The binder covers a mostly helical surface of a bacterial YCII-related domain-containing protein. One helix of the target presents several glutamates followed by a small nonpolar patch of phenylalanine and alanines, and a group of arginines lies alongside. All structures and binding effects described here are predicted by a model, and none has been measured in an experiment.

Target sequence: MFIVILNYTAPLDEIDRHLEAHNTWLEENFAAGHFIASGRQDPRTGGLILARANDREELGRILARDPFGRNKVATHTVIDWRPSRASAESQWLLQP

Starting design, a 93-residue minibinder: GSYNNLWFVIPVGNEEERIKKFVEKIKKKFGVDVKSELRPKIPQVGSPESKYKYYMVLAVRFNIKKLPEEKVDEMEEIIRAFAKKIKKEIEKQ

Co-folded model of the target and the binder:
């Protein structure tokens, strides 16, 4: 499982110009089952995506299609992590 | 790499048949397997869509395993141009 941190590298005005395309990309990857959750950081310096992929190479190909990255207004930091505990309603996170 | 599938979401409105015909043209043009499913748009807290209503979308999965990367980029460009056009037409009506 992966944590993807989006780091904005452009002013928020420029981020907002790409937001619709970025949100479409998010929706597609939710539909694919790759994205579990996403959200904006507070303060608004970026975002975070909780993601599943078969490996880091597959995740990289998914992230390469992010309009924020393609338009050079954000970068991605990827953390590969293995959840070992979850609440009763989130135990499915611990399954492969 | 193991990136075998590429997903798209296309707003439906009253254009479901037109969108399905387009998807069949993409399947034929690129020789790719396709599956599609009508779904409500996923709500997002604090977005304009979350304030008003869900929209119906066609979620379309293309198997791109046999497709060279340059053809995947071509396919994506065509699909995104179509989806943008459809969304704009739906919003006018």
């Amino acid at each position: 499982m992966f944590i993807v941190i989006l780091n904005y590298t452009a002013p928020l005005d420029e981020i907002d110009r790409h937001l619709e395309a970025h949100n479409t990309w998010l929706e597609e990857n939710f539909a694919a089952g790759h994205f579990i959750a996403s959200g904006r950081q507070d303060p608004r310096t970026g975002g975070l995506i909780l993601a599943r992929a078969n490996d880091r190479e597959e995740l990289g190909r998914i992230l390469a299609r992010d309009p924020f990255g393609r338009n050079k207004v954000a970068t991605h930091t990827v953390i590969d992590w293995r959840p070992s505990r979850a609440s009763a309603e989130s135990q499915w996170l611990l399954q492969p | 790499g193991s990136y075998n599938n590429l997903w798209f979401v296309i707003p439906v409105g009253n254009e479901e048949e037109r969108i399905k015909k387009f998807v069949e043209k993409i399947k034929k043009k690129f020789g790719v397997d396709v599956k599609s499913e009508l779904r409500p748009k996923i709500p997002q807290v604090g977005s304009p869509e979350s304030k008003y209503k869900y929209y119906m979308v066609l979620a379309v999965r293309f198997n791109i395993k046999k497709l060279p990367e340059e053809k995947v980029d071509e396919m994506e460009e065509i699909i995104r141009a179509f989806a943008k056009k459809i969304k704009k037409e739906i919003e006018k009506q």

On the binder's first strand, Tyr3 lies against target Arg61, Leu6 against Arg65, Trp7 against Ala31 and Ala32, and Val9 against Glu27 and Glu28. Binder Arg39, Lys41 and Ile42 meet target Ala31, Glu27 and Phe30, respectively. The binder's second helix supplies salt bridges: Asp73 to target Arg65, Glu76 to Arg65 and Arg70, Arg80 to Glu28, and Lys87 to Glu20. Each variant is made from and compared with the reference, the best design so far, which is initially this one.

The first variant changes binder arginine 39 to glycine and is expected to be a weaker binder. In the reference, this second-strand arginine rests on target Ala31 and hydrogen bonds to its backbone. Glycine has no side chain to do either and may also loosen the strand. The variant cannot be placed reliably on the target, so these reasons are inferences. Arg39 stays.

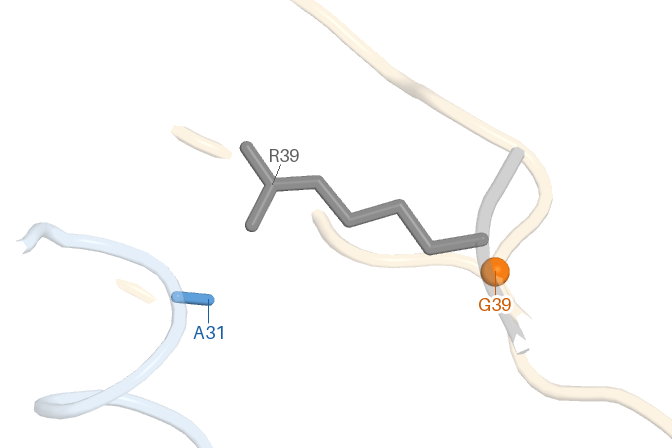
Binder arginine 39 to glycine, overlaid on the reference pose, with the old side chain in gray, the new residue in orange and target Ala31 in blue. Only one of the repeated predictions is pictured each time, with dashes for its possible hydrogen bonds; a bond that most other predictions lack is treated as absent in the text.

Mutating binder glutamate 76 to glutamine is expected to give a weaker binder. Glu76 lies against target Arg65 and forms salt bridges with both Arg65 and Arg70, whereas the variant's binding geometry is uncertain. Glutamine is nearly the same size but neutral, which suggests that the negative charge is what matters here. The mutation is dropped.

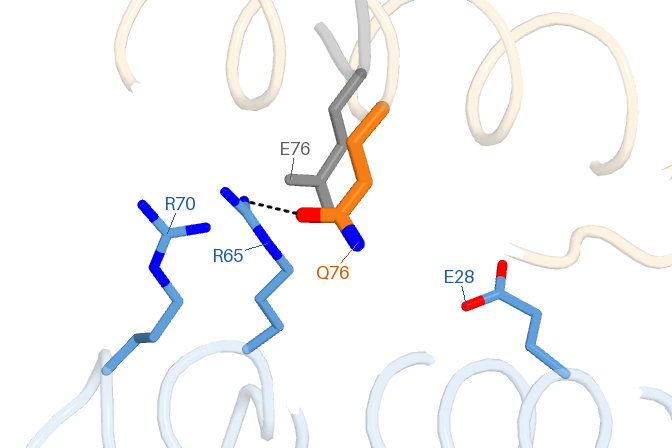
Binder glutamate 76 to glutamine, with target Glu28, Arg65 and Arg70.

At the same binder position, glutamate 76 to lysine is expected to make a much weaker binder. No dependable pose emerges. A positive side chain would face the two target arginines that glutamate pairs with, so repulsion probably adds to the loss of the salt bridges. That fits a larger penalty for reversing the charge than for removing it, and Glu76 is retained.

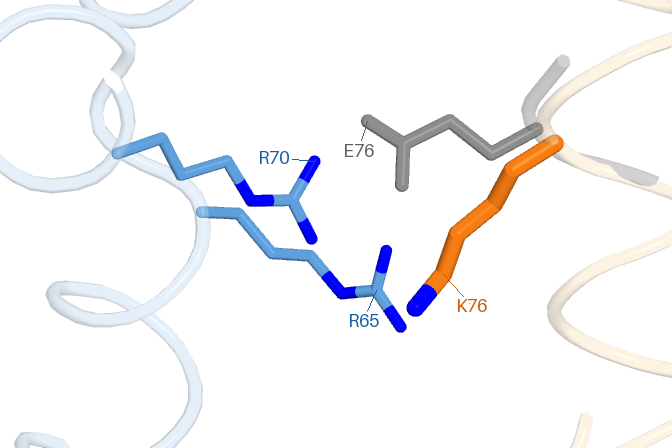
Binder glutamate 76 to lysine, overlaid on the reference pose beside target Arg65 and Arg70.

The next variant combines binder valine 9 to glutamine with arginine 80 to asparagine, and a much weaker binder is expected. Both original residues engage target Glu28, Val9 through packing and a backbone hydrogen bond and Arg80 through a salt bridge. The variant has no reliable placement. Disturbing two partners of one glutamate may be the cause, but the effects cannot be separated, and neither mutation is kept.

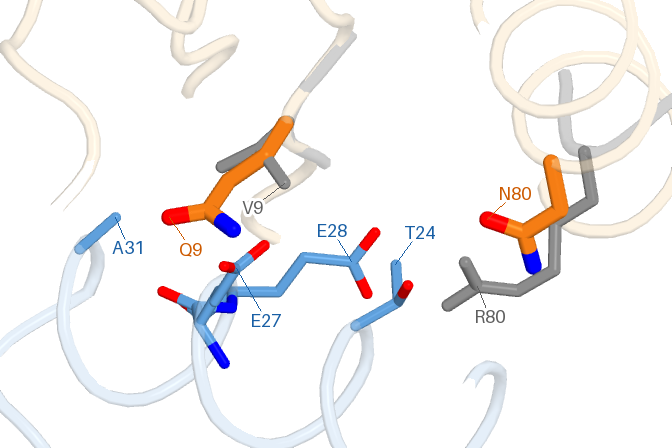
Binder valine 9 to glutamine and arginine 80 to asparagine, overlaid on the reference pose with target Thr24, Glu27, Glu28 and Ala31.

With the mutation of binder tryptophan 7 to tyrosine, the design is expected to be a stronger binder. Tryptophan covers target Ala31 and Ala32, while tyrosine sits against Ala32 and His34. Elsewhere, binder Val57 comes to rest on target Ala31, and binder Asn4 and Tyr55 gain hydrogen bonds to target Arg61 and Glu27, respectively. The smaller ring may let the surrounding strands settle more closely. This variant becomes the reference.

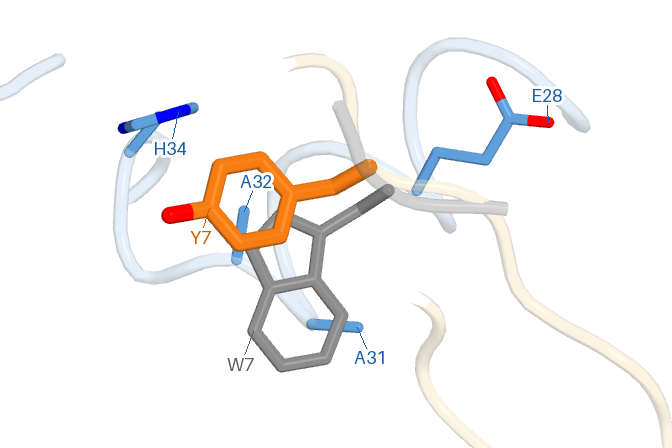
Binder tryptophan 7 to tyrosine, with target Glu28, Ala31, Ala32 and His34.

Changing lysine 29 to glutamate in the binder's first helix is expected to produce a much weaker binder. Neither residue holds a lasting contact with the target, yet the hydrogen bonds from binder Asn4 and Tyr55 disappear, as does the packing of Tyr7 on target His34. The charge reversal may act indirectly through the fold or the overall charge, but the contacts do not show how. Lys29 stays.

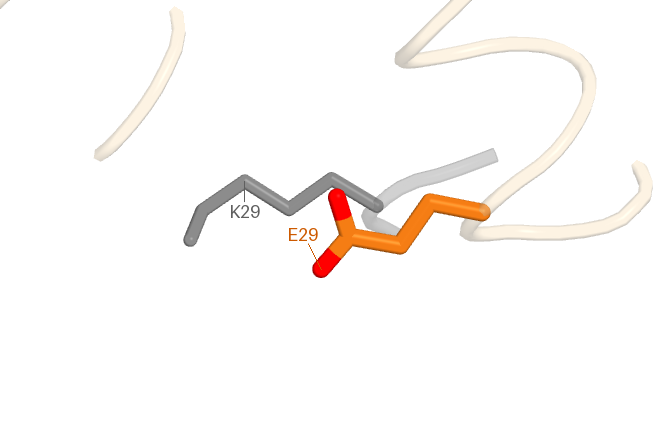
Binder lysine 29 to glutamate, with no target residue near enough to draw.

A variant pairing binder asparagine 4 to aspartate with arginine 80 to methionine is expected to be a much weaker binder. In the reference, Asn4 touches and hydrogen bonds to target Arg61, while Arg80 lies on target Thr24 and pairs with Glu28. The new pose is too uncertain to read. Aspartate might seem suited to an arginine, and methionine cannot replace the polar link to Glu28, but either mutation could be responsible. Both are discarded.

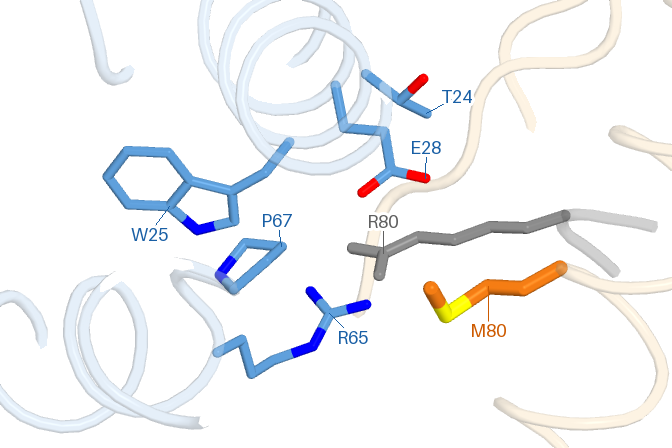
Binder arginine 80 to methionine, with target Thr24, Trp25, Glu28, Arg65 and Pro67.

Binder arginine 80 to histidine is expected to yield a stronger binder. Histidine keeps the contact with target Thr24 and replaces the salt bridge to Glu28 with packing and a hydrogen bond. A compact polar ring may fit this spot better than a long, flexible arginine while still satisfying the carboxylate. The reference now carries Tyr7 and His80.

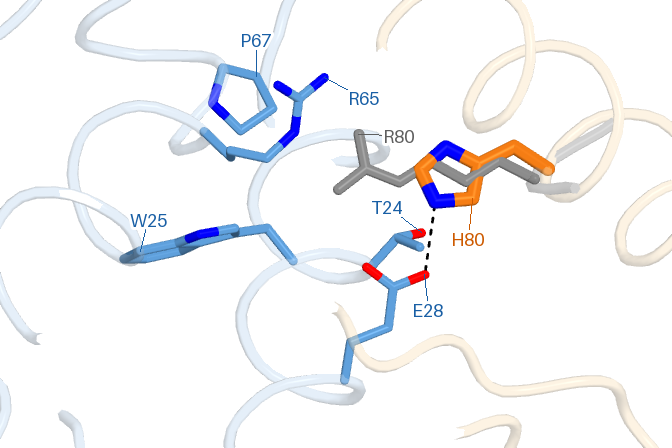
Binder arginine 80 to histidine, with target Thr24, Trp25, Glu28, Arg65 and Pro67.

Shortening binder glutamate 17 to aspartate leaves predicted binding about the same. This first-helix position has no persistent contact with the target in either form, and the charge is conserved. The reference is unchanged.

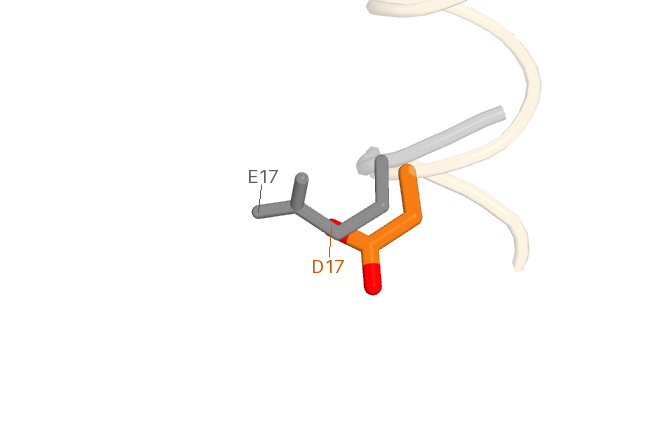
Binder glutamate 17 to aspartate, with no target residue in drawing range.

The variant that takes binder histidine 80 to tryptophan is expected to be a much weaker binder. Histidine fits against target Thr24 and Glu28 and hydrogen bonds to the latter, but with tryptophan no trustworthy pose is found. Tryptophan can also donate a hydrogen bond, so the likely problem is its bulk or the position of its donor. His80 remains.

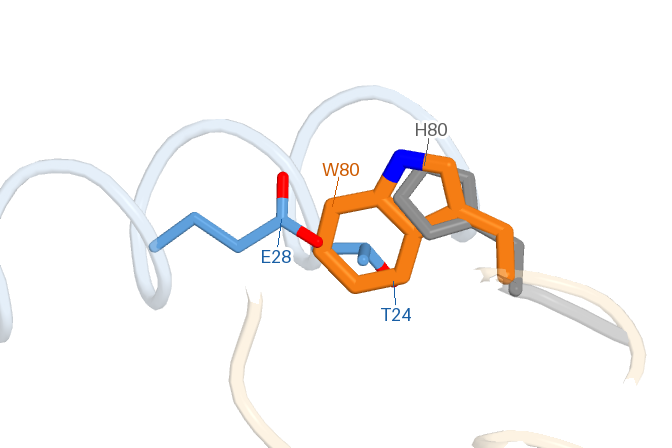
Binder histidine 80 to tryptophan, overlaid on the reference pose with target Thr24 and Glu28.

On the binder's third strand, tyrosine 55 to histidine is expected to give a binder of similar strength. In the current reference Tyr55 only grazes target Glu27, and histidine does likewise. The hydrogen bond seen earlier at this position is no longer evident, so there is probably little to lose. The mutation is not adopted.

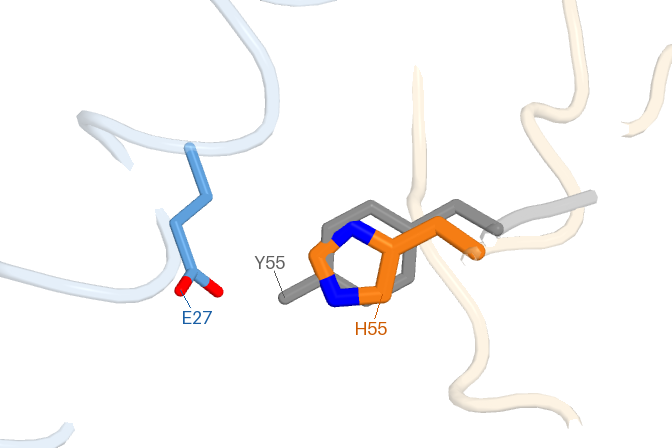
Binder tyrosine 55 to histidine, beside target Glu27.

Together, binder tyrosine 7 to tryptophan and valine 9 to alanine are expected to make neither a stronger nor a weaker binder. Tryptophan keeps the contacts with target Ala32 and His34 and adds Ile62, while alanine retains target Glu28 but gives up Glu27. Binder Asn4 and Val57 gain packing on target Arg61 and Ala32, whereas binder Ile42 and His80 lose it on Phe30 and Glu28. The gains and losses may cancel, and the preferred ring at position 7 may depend on its neighbours. The reference stands.

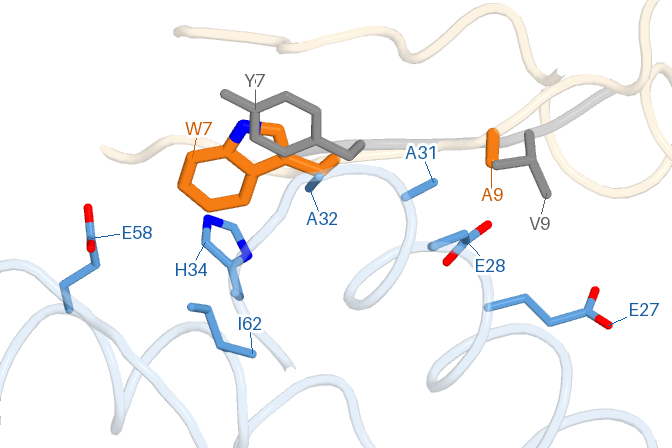
Binder tyrosine 7 to tryptophan and valine 9 to alanine, with target residues including Glu27, Glu28, Ala32, His34 and Ile62.

Another variant joins binder isoleucine 64 to methionine with alanine 83 to arginine and is expected to be a stronger binder. Neither original residue engages the target consistently. Met64 now reaches from a loop to lie against target Arg61. Arg83, on the second helix, touches and hydrogen bonds to target Thr24 and forms a salt bridge with Glu27. The longer side chains appear to widen the interface, though their separate contributions are unknown. Both enter the reference.

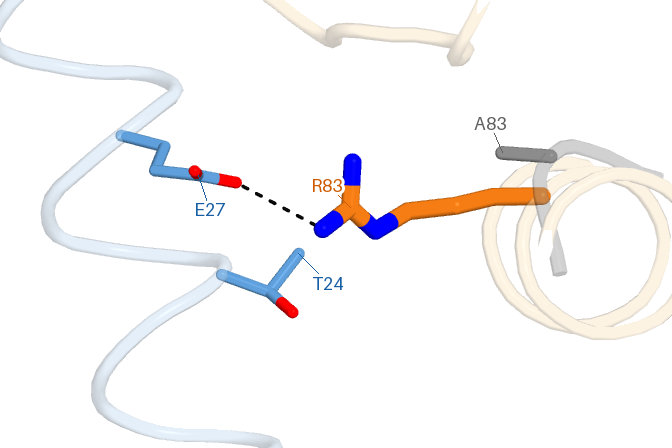
Binder alanine 83 to arginine, with target Thr24 and Glu27.

After the mutation of binder lysine 66 to glutamate, expected binding strength is essentially unchanged. This loop residue makes no stable contact with the target before or after, which probably explains why either charge is tolerated. The reference keeps Lys66.

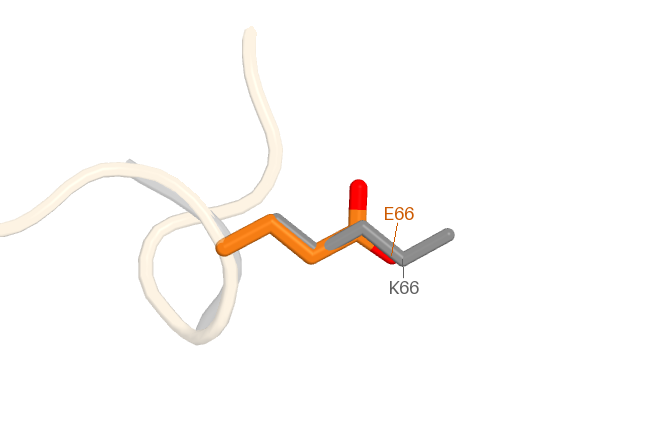
Binder lysine 66 to glutamate, with no target residue close enough to show.

Combining binder phenylalanine 8 to valine with glutamate 69 to leucine is expected to result in a weaker binder. Position 8, on the first strand, touches target Glu28 with either side chain. On the second helix, Glu69 has a salt bridge to target Arg65 that leucine cannot make. Binder Leu6 also loses contact with Arg65, and binder Glu76 ends up near the like-charged target Glu28. Disruption around Arg65 is a plausible cause, although the smaller side chain at position 8 may contribute. Neither mutation is carried forward.

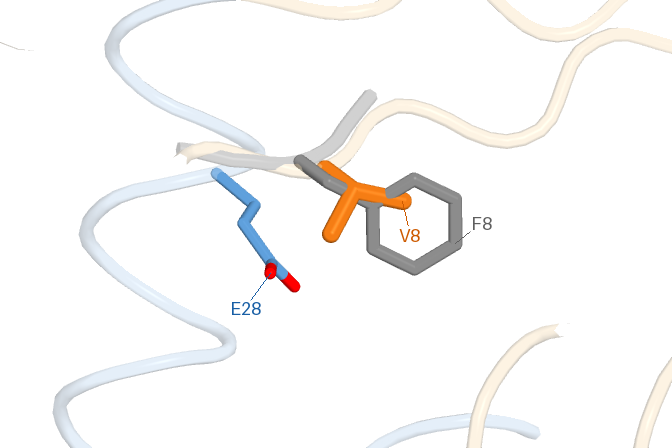
Binder phenylalanine 8 to valine, beside target Glu28.

Changing alanine 81 to lysine on the binder's second helix is expected to leave it about as strong a binder as before. Despite being next to binder His80, neither residue keeps contact with the target, presumably because the helix turns this position away. Binder Val9 picks up packing on target Glu27 without a clear benefit, and the reference stays as it is.

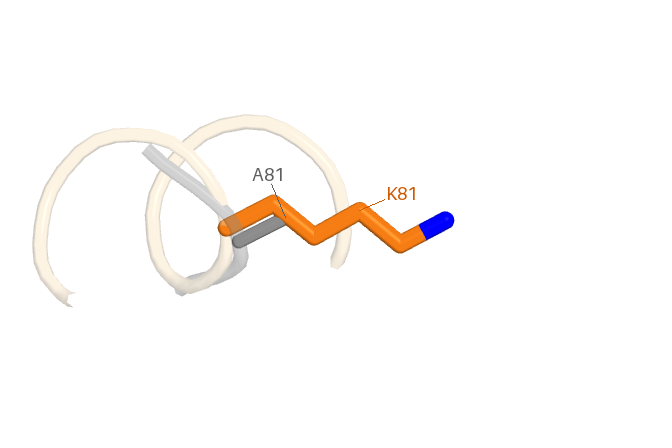
Binder alanine 81 to lysine, with no target residue near enough to appear.

The best design overall carries four mutations: tryptophan 7 to tyrosine, isoleucine 64 to methionine, arginine 80 to histidine and alanine 83 to arginine. It is expected to be a much stronger binder than the starting design, and its interface is predicted with confidence.

Final sequence: GSYNNLYFVIPVGNEEERIKKFVEKIKKKFGVDVKSELRPKIPQVGSPESKYKYYMVLAVRFNMKKLPEEKVDEMEEIIHAFRKKIKKEIEKQ

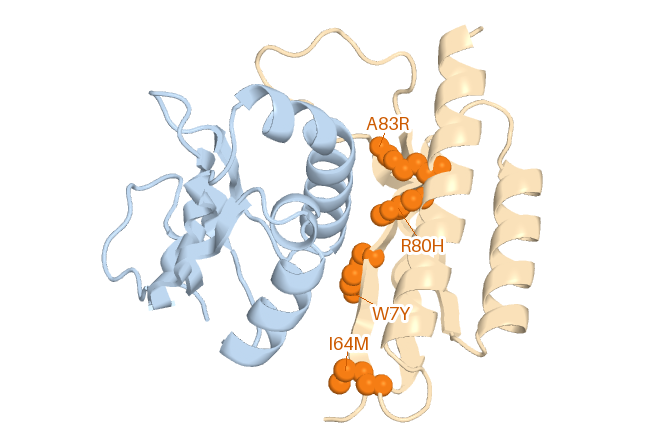
The whole final complex, with the target in pale blue, the binder in pale orange and the side chains that differ from the start as orange spheres.

The predictions favor a binder that matches each part of this surface. Opposite target Arg65 and Arg70 they favor acidic side chains at binder positions 69, 73 and 76, with the clearest evidence for Glu76. Opposite target Thr24, Glu27 and Glu28 they favor hydrogen bond donors and positive charge: a compact histidine at binder position 80, with Lys41 and Arg83 pairing with target Glu27, and Phe8 and Val9 resting on Glu28. The target patch from Phe30 to His34 is covered by an aromatic ring at binder position 7, preferably tyrosine when changed alone, together with Ile42, Tyr55, Val57 and the hydrogen bond from Arg39 to the target backbone. Binder Leu6 and Met64 add nonpolar packing against target Arg65 and Arg61, although Met64 and Arg83 are supported only as a pair.

In the binder, the predictions argue against neutralizing or reversing the charge at position 76, removing the side chain at 39, and placing tryptophan at 80. Paired mutations that put asparagine or methionine at 80, or remove the acid at 69, also fare poorly. Positions away from the target often tolerate change, but glutamate at binder position 29 is strongly disfavored even without a direct contact.